Q: What surface does this minibinder cover on its target, a putative acyltransferase?

The target sequence is MSLVTSLIYRRRSRVFGRLVQEALALYGMEVPAAAEIGPGLVVFHRGFGTVLHPYTTLGANVTLYNGVTIGRADPWVPQELSAMRRVVLEDGVMVCAGAKIVCKSGTLTVGADTVVGANAVLTRSTGPGEIWAGAPARKVGERRRVSEQGREPVGG

The starting binder is MREAVRSFLRRIIDDEEYSEEEREAARQVARELEEEDSEEVWELFYLIYLFFYEIVAEASGGDDESIEREVLRIMAFLVARHQRRR

A model of the two together, with the target as the first chain:
Amino acid sequence: MSLVTSLIYRRRSRVFGRLVQEALALYGMEVPAAAEIGPGLVVFHRGFGTVLHPYTTLGANVTLYNGVTIGRADPWVPQELSAMRRVVLEDGVMVCAGAKIVCKSGTLTVGADTVVGANAVLTRSTGPGEIWAGAPARKVGERRRVSEQGREPVGG
Amino acid sequence: MREAVRSFLRRIIDDEEYSEEEREAARQVARELEEEDSEEVWELFYLIYLFFYEIVAEASGGDDESIEREVLRIMAFLVARHQRRR
Repeated sequence: MSLVTSLIYRRRSRVFGRLVQEALALYGMEVPAAAEIGPGLVVFHRGFGTVLHPYTTLGANVTLYNGVTIGRADPWVPQELSAMRRVVLEDGVMVCAGAKIVCKSGTLTVGADTVVGANAVLTRSTGPGEIWAGAPARKVGERRRVSEQGREPVGG
Repeated sequence: MREAVRSFLRRIIDDEEYSEEEREAARQVARELEEEDSEEVWELFYLIYLFFYEIVAEASGGDDESIEREVLRIMAFLVARHQRRR
């Protein structure tokens, strides 16, 4: 477990949780105490510039690169009046460098094992195992699985 | 690990190049650590120090003392900011 991930999981500490958040913010990363983060988080490039919205849920084994933004589509509106409810990244989701996940309303769900490509701007929910790219992001493929004993072609 | 934390807080407290706000904040954090007497709390504070040590070491390539001096400046800033928001 990297040092940055260790700090992220301790952001809610009674004594120093606020200090952890200040340290991460000074460094250049925002992970609010309110965000729900499942086990096995992987953060690449120490998460430089990654900012999560408080109404964020990360499932198990999510991977976040640097420069990721999870936010709402209506920043000029006070939070209590926003139609955004939540962004959910299901298990195994990978969000590549610079990707933005911007929730317009309700719950935006990124399906399990989906990849959100570098610098993509995702504005709507996905299914599982998909690859999304571009701004605005569109589905461009499906994720291939790699066996632990080597690479095997995926049938179909 | 506790002695390492005590040592670097003392280096802030005793160094007049830090502002009085920074030095007083370091004293208050030192007191809080001793009062909690919890290994988990001491480890968390030390993890913050190590996090910045890793970053500064990678960025500078300096010797351990110069790296520690830069990290102490960061820690002094952070503890002062933390105390203002209490």

A: It covers a mostly helical, hydrophobic patch that includes target Phe16, Leu19, Val20, Ala23, Leu26 and Tyr27, bordered by charged Arg10, Arg14, Arg18, Glu22 and Arg46. The binder's third and fourth helices supply most of the contacts. All structures and outcomes here are computed, and would need confirming by experiment.

Q: Each trial makes substitutions in the best design so far. What happens with E36W and L47Y?

A: The design ranks far lower than the start and is set aside. In a binder loop, Trp36 rests against target Arg14 and Val15 but loses the salt bridge Glu36 makes to Arg14. Binder Tyr47 meets target Arg10, as the leucine does. The lost charge pair may be the cost, though neither substitution is tested alone.

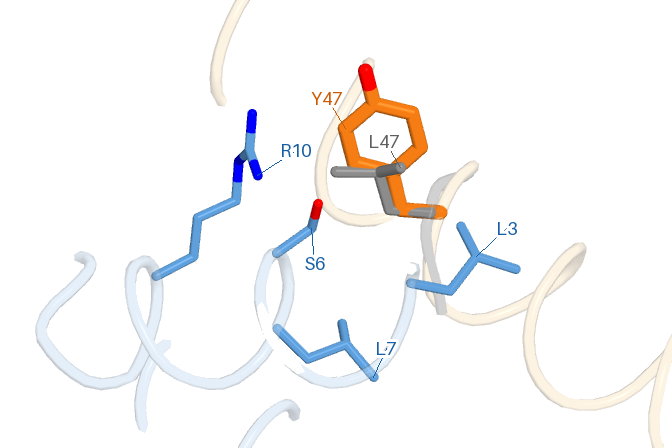
L47Y is shown with the old side chain gray, the new one orange, and target Leu3, Ser6, Leu7 and Arg10 blue. Here and below, any dashes link polar atoms that lie close in one sampled model; a bond that most other predictions lack is treated as absent in the text.

Q: What about E40Q with H82W?

A: This ranks higher and becomes the best design so far. On the binder's fourth helix, His82 touches target Leu19, whereas Trp82 also reaches Phe16 and Arg18, with a backbone hydrogen bond to the latter. Binder residue 40 only grazes target Arg10 either way, so the larger ring probably helps by covering more surface.

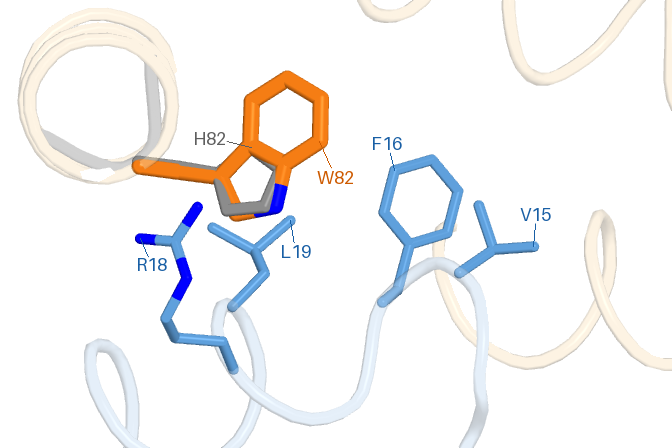
H82W is shown with target Val15, Phe16, Arg18 and Leu19.

Q: How do L33K, F77M and W82V fare?

A: They rank far worse and are dropped. No reliable bound arrangement emerges, so the new contacts are unknown. Beforehand, binder Leu33 and Trp82 both cover target Phe16, and binder Phe77 meets target Leu26. A charge and a smaller side chain plausibly suit that hydrophobic surface poorly.

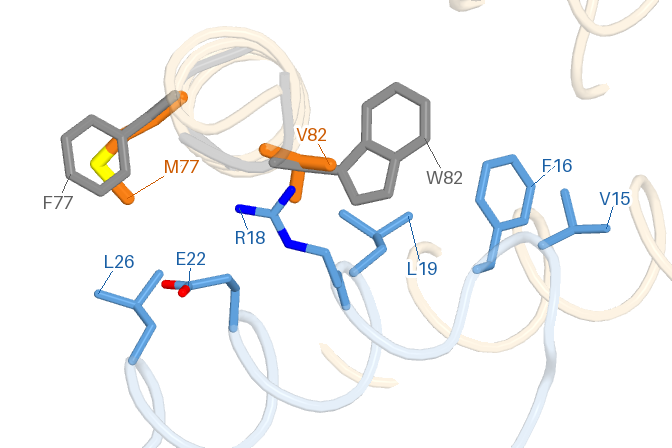
W82V and F77M appear with target Phe16, Arg18, Leu19 and Leu26.

Q: And L78W with R86E?

A: Predicted affinity is far lower, so neither is kept. The binder cannot be placed with confidence. Its Leu78 normally nestles against target Glu22, Ala23 and Leu26, while its terminal Arg86 only brushes target Arg18. Tryptophan may be too bulky for the leucine's space.

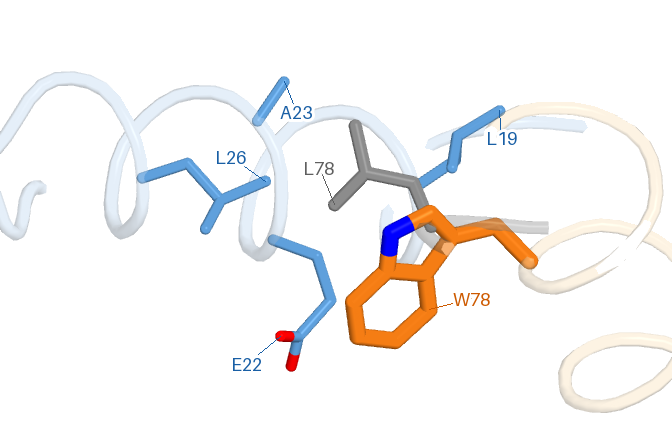
L78W is drawn with target Leu19, Glu22, Ala23 and Leu26.

Q: What do R85Q and R86Y do?

A: The ranking is essentially unchanged, and the best design so far stays. Binder Arg85's salt bridge to target Glu22 gives way to glutamine hydrogen bonds with target Arg18 and Glu22, perhaps an even exchange. Binder Tyr86 finds no lasting contact.

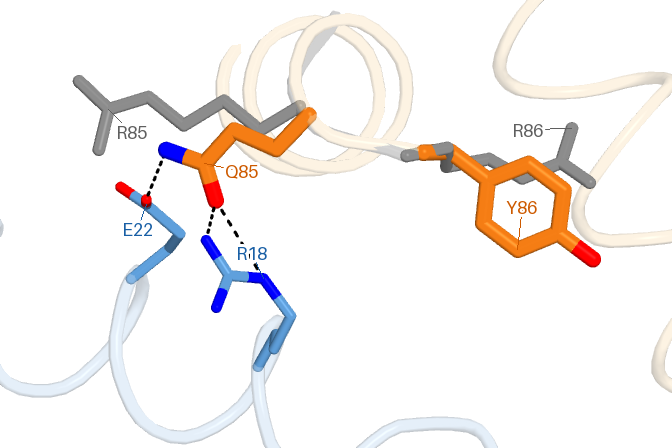
R85Q and R86Y are shown with target Arg18 and Glu22.

Q: What comes of L33F and L44M?

A: The pair ranks far lower and is discarded. Binder Met44 keeps the leucine's contacts with target Arg10, Phe16 and Val20. On the binder's second helix, however, residues 29 and 33 both lose target Phe16, and binder Glu36 loses target Arg14 and Val15. This suggests that the bulkier Phe33 displaces that edge of the binder.

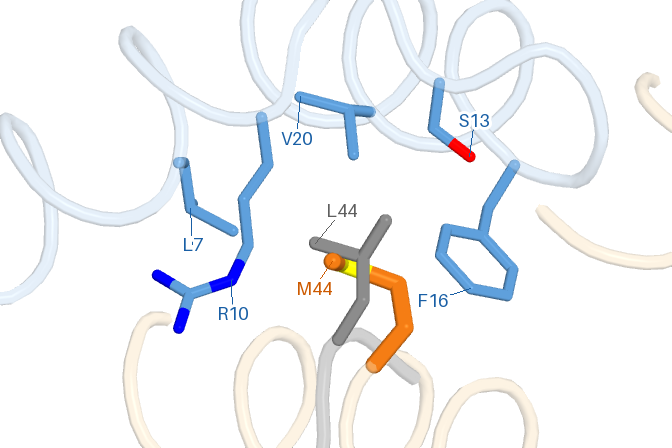
L44M appears with target Arg10, Ser13, Phe16 and Val20.

Q: How about E36T, E58N and R85L?

A: Together they are predicted to diminish binding, and are not retained. Binder positions 36, 58 and 85 lose their salt bridges to target Arg14, Arg46 and Glu22, respectively. Poorer charge matching around the rim is a likely cause, but the individual effects cannot be separated.

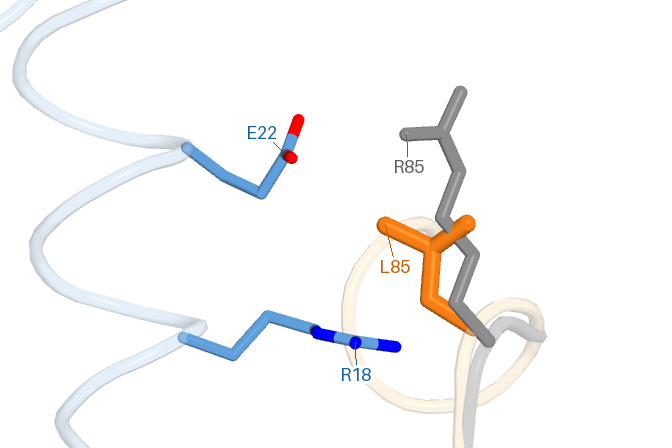
R85L is drawn with target Arg18 and Glu22.

Q: What is the result of V29W with F45W?

A: This trial ranks far worse and goes no further. Binder Val29 and Phe45 both lie against target Phe16, with Phe45 also touching target Leu19. Two tryptophans might overcrowd that spot, although there is no dependable model of the complex to show it.

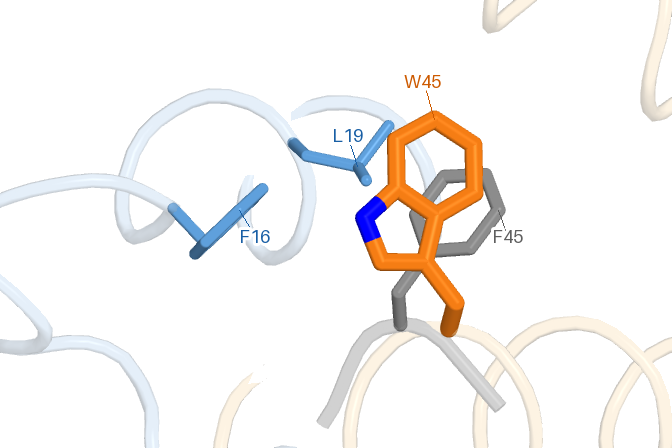
F45W is shown with target Phe16 and Leu19.

Q: And I55R with L78Y?

A: They rank much lower and are rejected. Binder Arg55 keeps the isoleucine's contact with target Tyr27 but brings positive charge close to target Arg46, whose salt bridge with binder Glu54 disappears. Binder Tyr78 loses target Ala23, and binder Phe77 loses target Leu26. Repulsion and a poorer fit could both contribute.

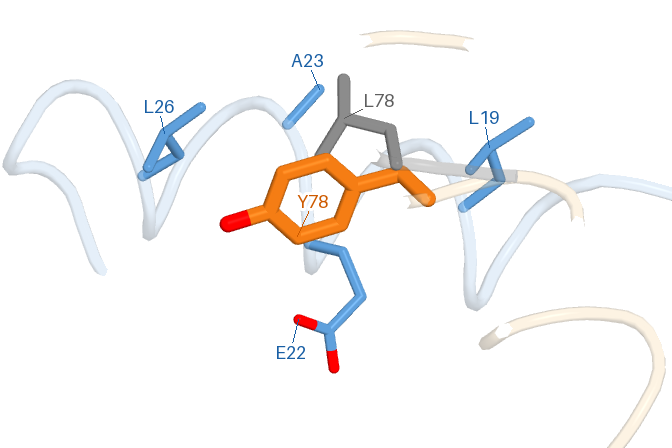
L78Y appears with target Leu19, Glu22, Ala23 and Leu26.

Q: Where do E36Q, E58Y and R81Y leave the design?

A: Its predicted affinity is far lower, so the best design so far stands. The original binder residues form salt bridges with target Arg14, Arg46 and Glu22, respectively. Neutral replacements cannot do so, which may explain the drop, but their placement is too uncertain to describe.

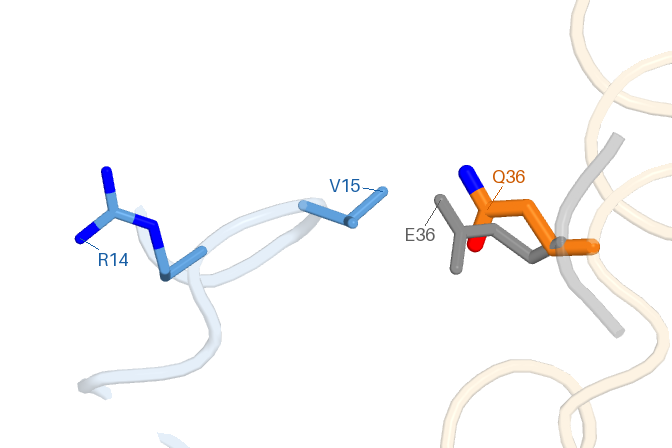
E36Q is drawn with target Arg14 and Val15.

Q: What happens with Q40E, L44D and R85S?

A: They are predicted to boost binding, and all three carry forward. On the binder's third helix, Leu44 touches target Arg10, Phe16 and Val20. Asp44 gives up the latter two but forms a salt bridge with target Arg10 and a hydrogen bond with target Ser13. The restored binder Glu40 still only skims Arg10, and binder Ser85 gives up the bridge to target Glu22. The aspartate's polar partnerships plausibly outweigh those losses.

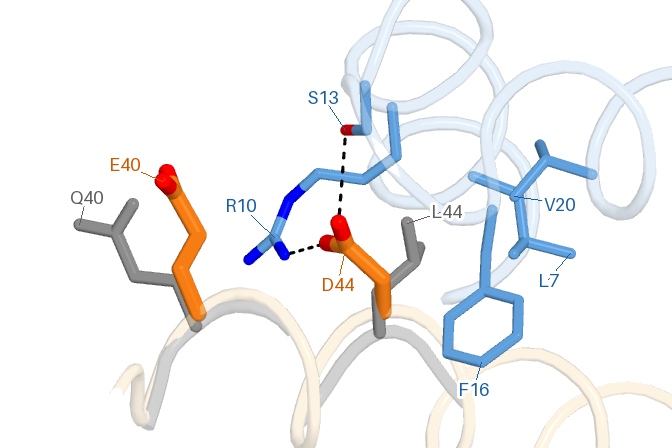
L44D and Q40E are shown with target Arg10, Ser13, Phe16 and Val20.

Q: How do F77E and L78M compare?

A: They rank far worse and are left behind. Binder Glu77 loses the phenylalanine's contact with target Leu26. Binder Met78 keeps target Ala23 but exchanges target Glu22 and Leu26 for Leu19. Uncovering the hydrophobic Leu26 is a reasonable explanation.

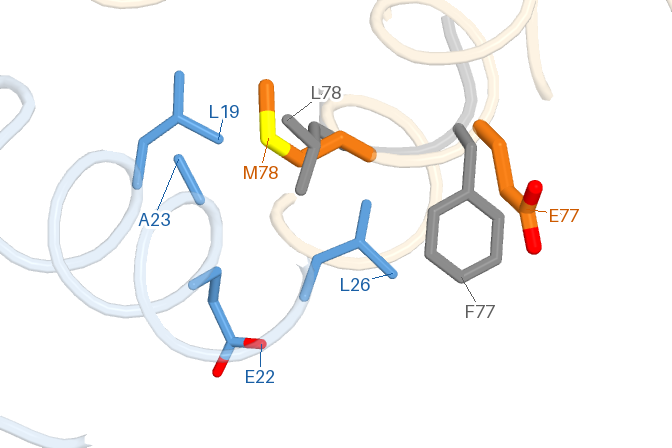
L78M and F77E appear with target Leu19, Glu22, Ala23 and Leu26.

Q: What about E43L with L78E?

A: This pair is predicted to diminish binding greatly and is not adopted. Binder Leu43 loses the glutamate's salt bridge to target Arg10, though binder Glu40 gains one. Binder Glu78 retains only target Leu26 of the leucine's partners. A carboxylate probably fits badly on a hydrophobic spot beside target Glu22.

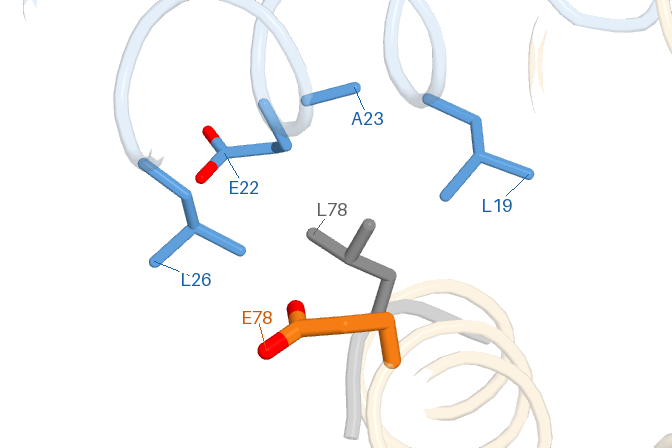
L78E is drawn with target Leu19, Glu22, Ala23 and Leu26.

Q: And V41A with F45V?

A: The design ranks better, making it the best design so far. Binder Ala41 still touches target Val15 and Phe16, while binder Val45 keeps Phe16 but loses target Leu19. Nearby, binder Glu40, Asp44 and Ile48 gain contacts with target Ser13, Val20 and Ala23, respectively. Smaller side chains may let the third helix settle closer.

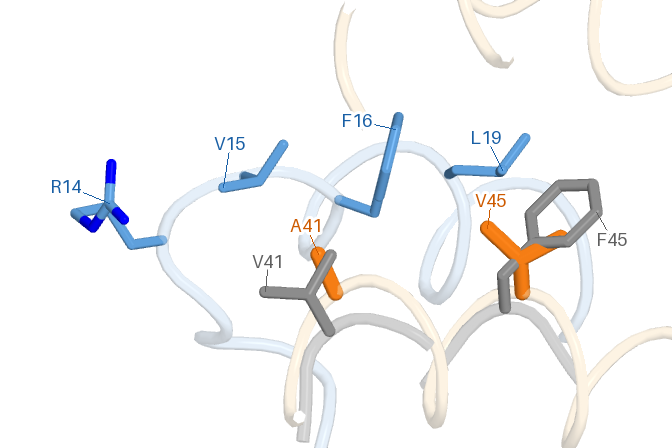
V41A and F45V are shown with target Arg14, Val15, Phe16 and Leu19.

Q: What do R81Y and R86L do?

A: Predicted affinity stays about level, and they are not carried forward. Binder Tyr81 leans on target Glu22 in place of the arginine's salt bridge, while binder Leu86 removes a positive charge near target Arg18. Lost attraction and relieved repulsion may cancel.

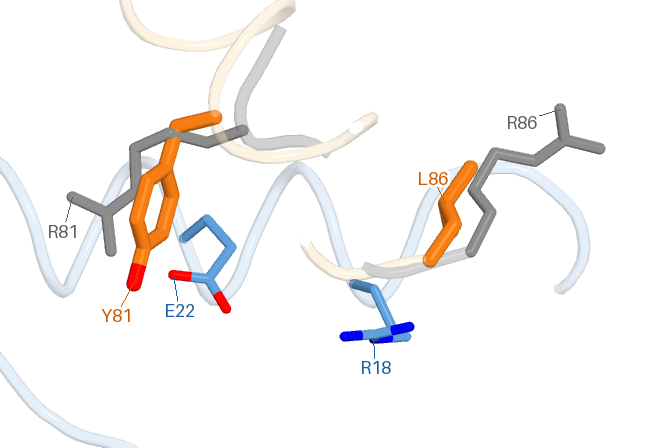
R81Y and R86L appear with target Arg18 and Glu22.

Q: How do R6I and I48F fare?

A: They rank far lower and are dropped. Position 6, on the binder's first helix, has no stable target contact either way. Binder Phe48 keeps target Leu19 and Val20 and reaches target Leu7 and Phe16, but loses Ala23. Binder Phe52 also loses target Tyr27, and binder Glu54 its bridge to target Arg46. The larger ring may lever that end of the helix out of position.

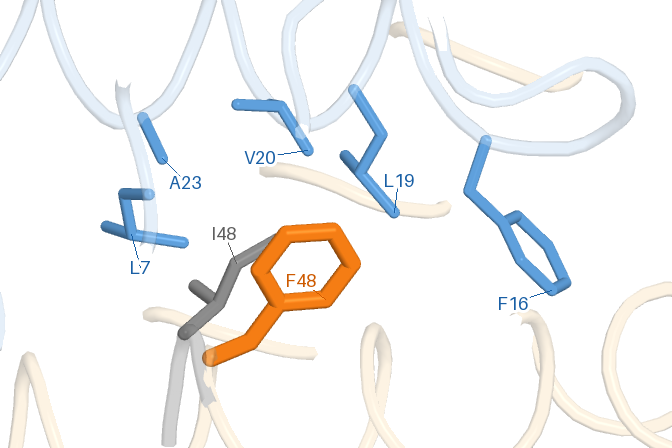
I48F is drawn with target Leu7, Phe16, Leu19, Val20 and Ala23.

Q: Which design is best overall?

A: The one carrying V41A, L44D, F45V, H82W and R85S. It ranks far higher than the start, and its interface is predicted with confidence.

Its sequence is MREAVRSFLRRIIDDEEYSEEEREAARQVARELEEEDSEEAWEDVYLIYLFFYEIVAEASGGDDESIEREVLRIMAFLVARWQRSR

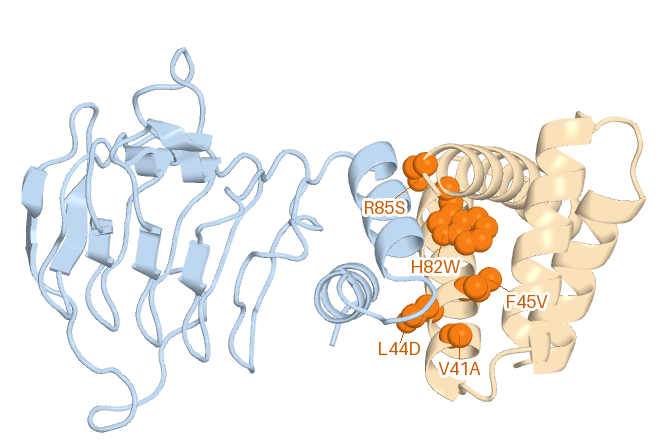
The whole final complex shows the target in pale blue and the binder in pale orange, with side chains that differ from the start as orange spheres.

Q: What does this target want from a binder?

A: The predictions favor a closely fitted hydrophobic center. Binder Ile48, Phe51, Phe52, Ile55, Phe77 and Leu78 cover the target's helices, while binder Val29, Leu33, small residues at 41 and 45, and tryptophan at 82 surround target Phe16. Around the rim they favor complementary charges: binder Glu36 for target Arg14, binder Glu43 and Asp44 for target Arg10, and binder Glu54 and Glu58 for target Arg46. Binder positions 81, 85 and 86 appear more tolerant.

They disfavor extra bulk at binder positions 29, 33, 45 and 48, replacing Leu78, adding charge over the hydrophobic patch, putting positive charge beside target Arg46, and removing several rim salt bridges at once. Because every trial combines substitutions, these preferences for single positions remain inferences.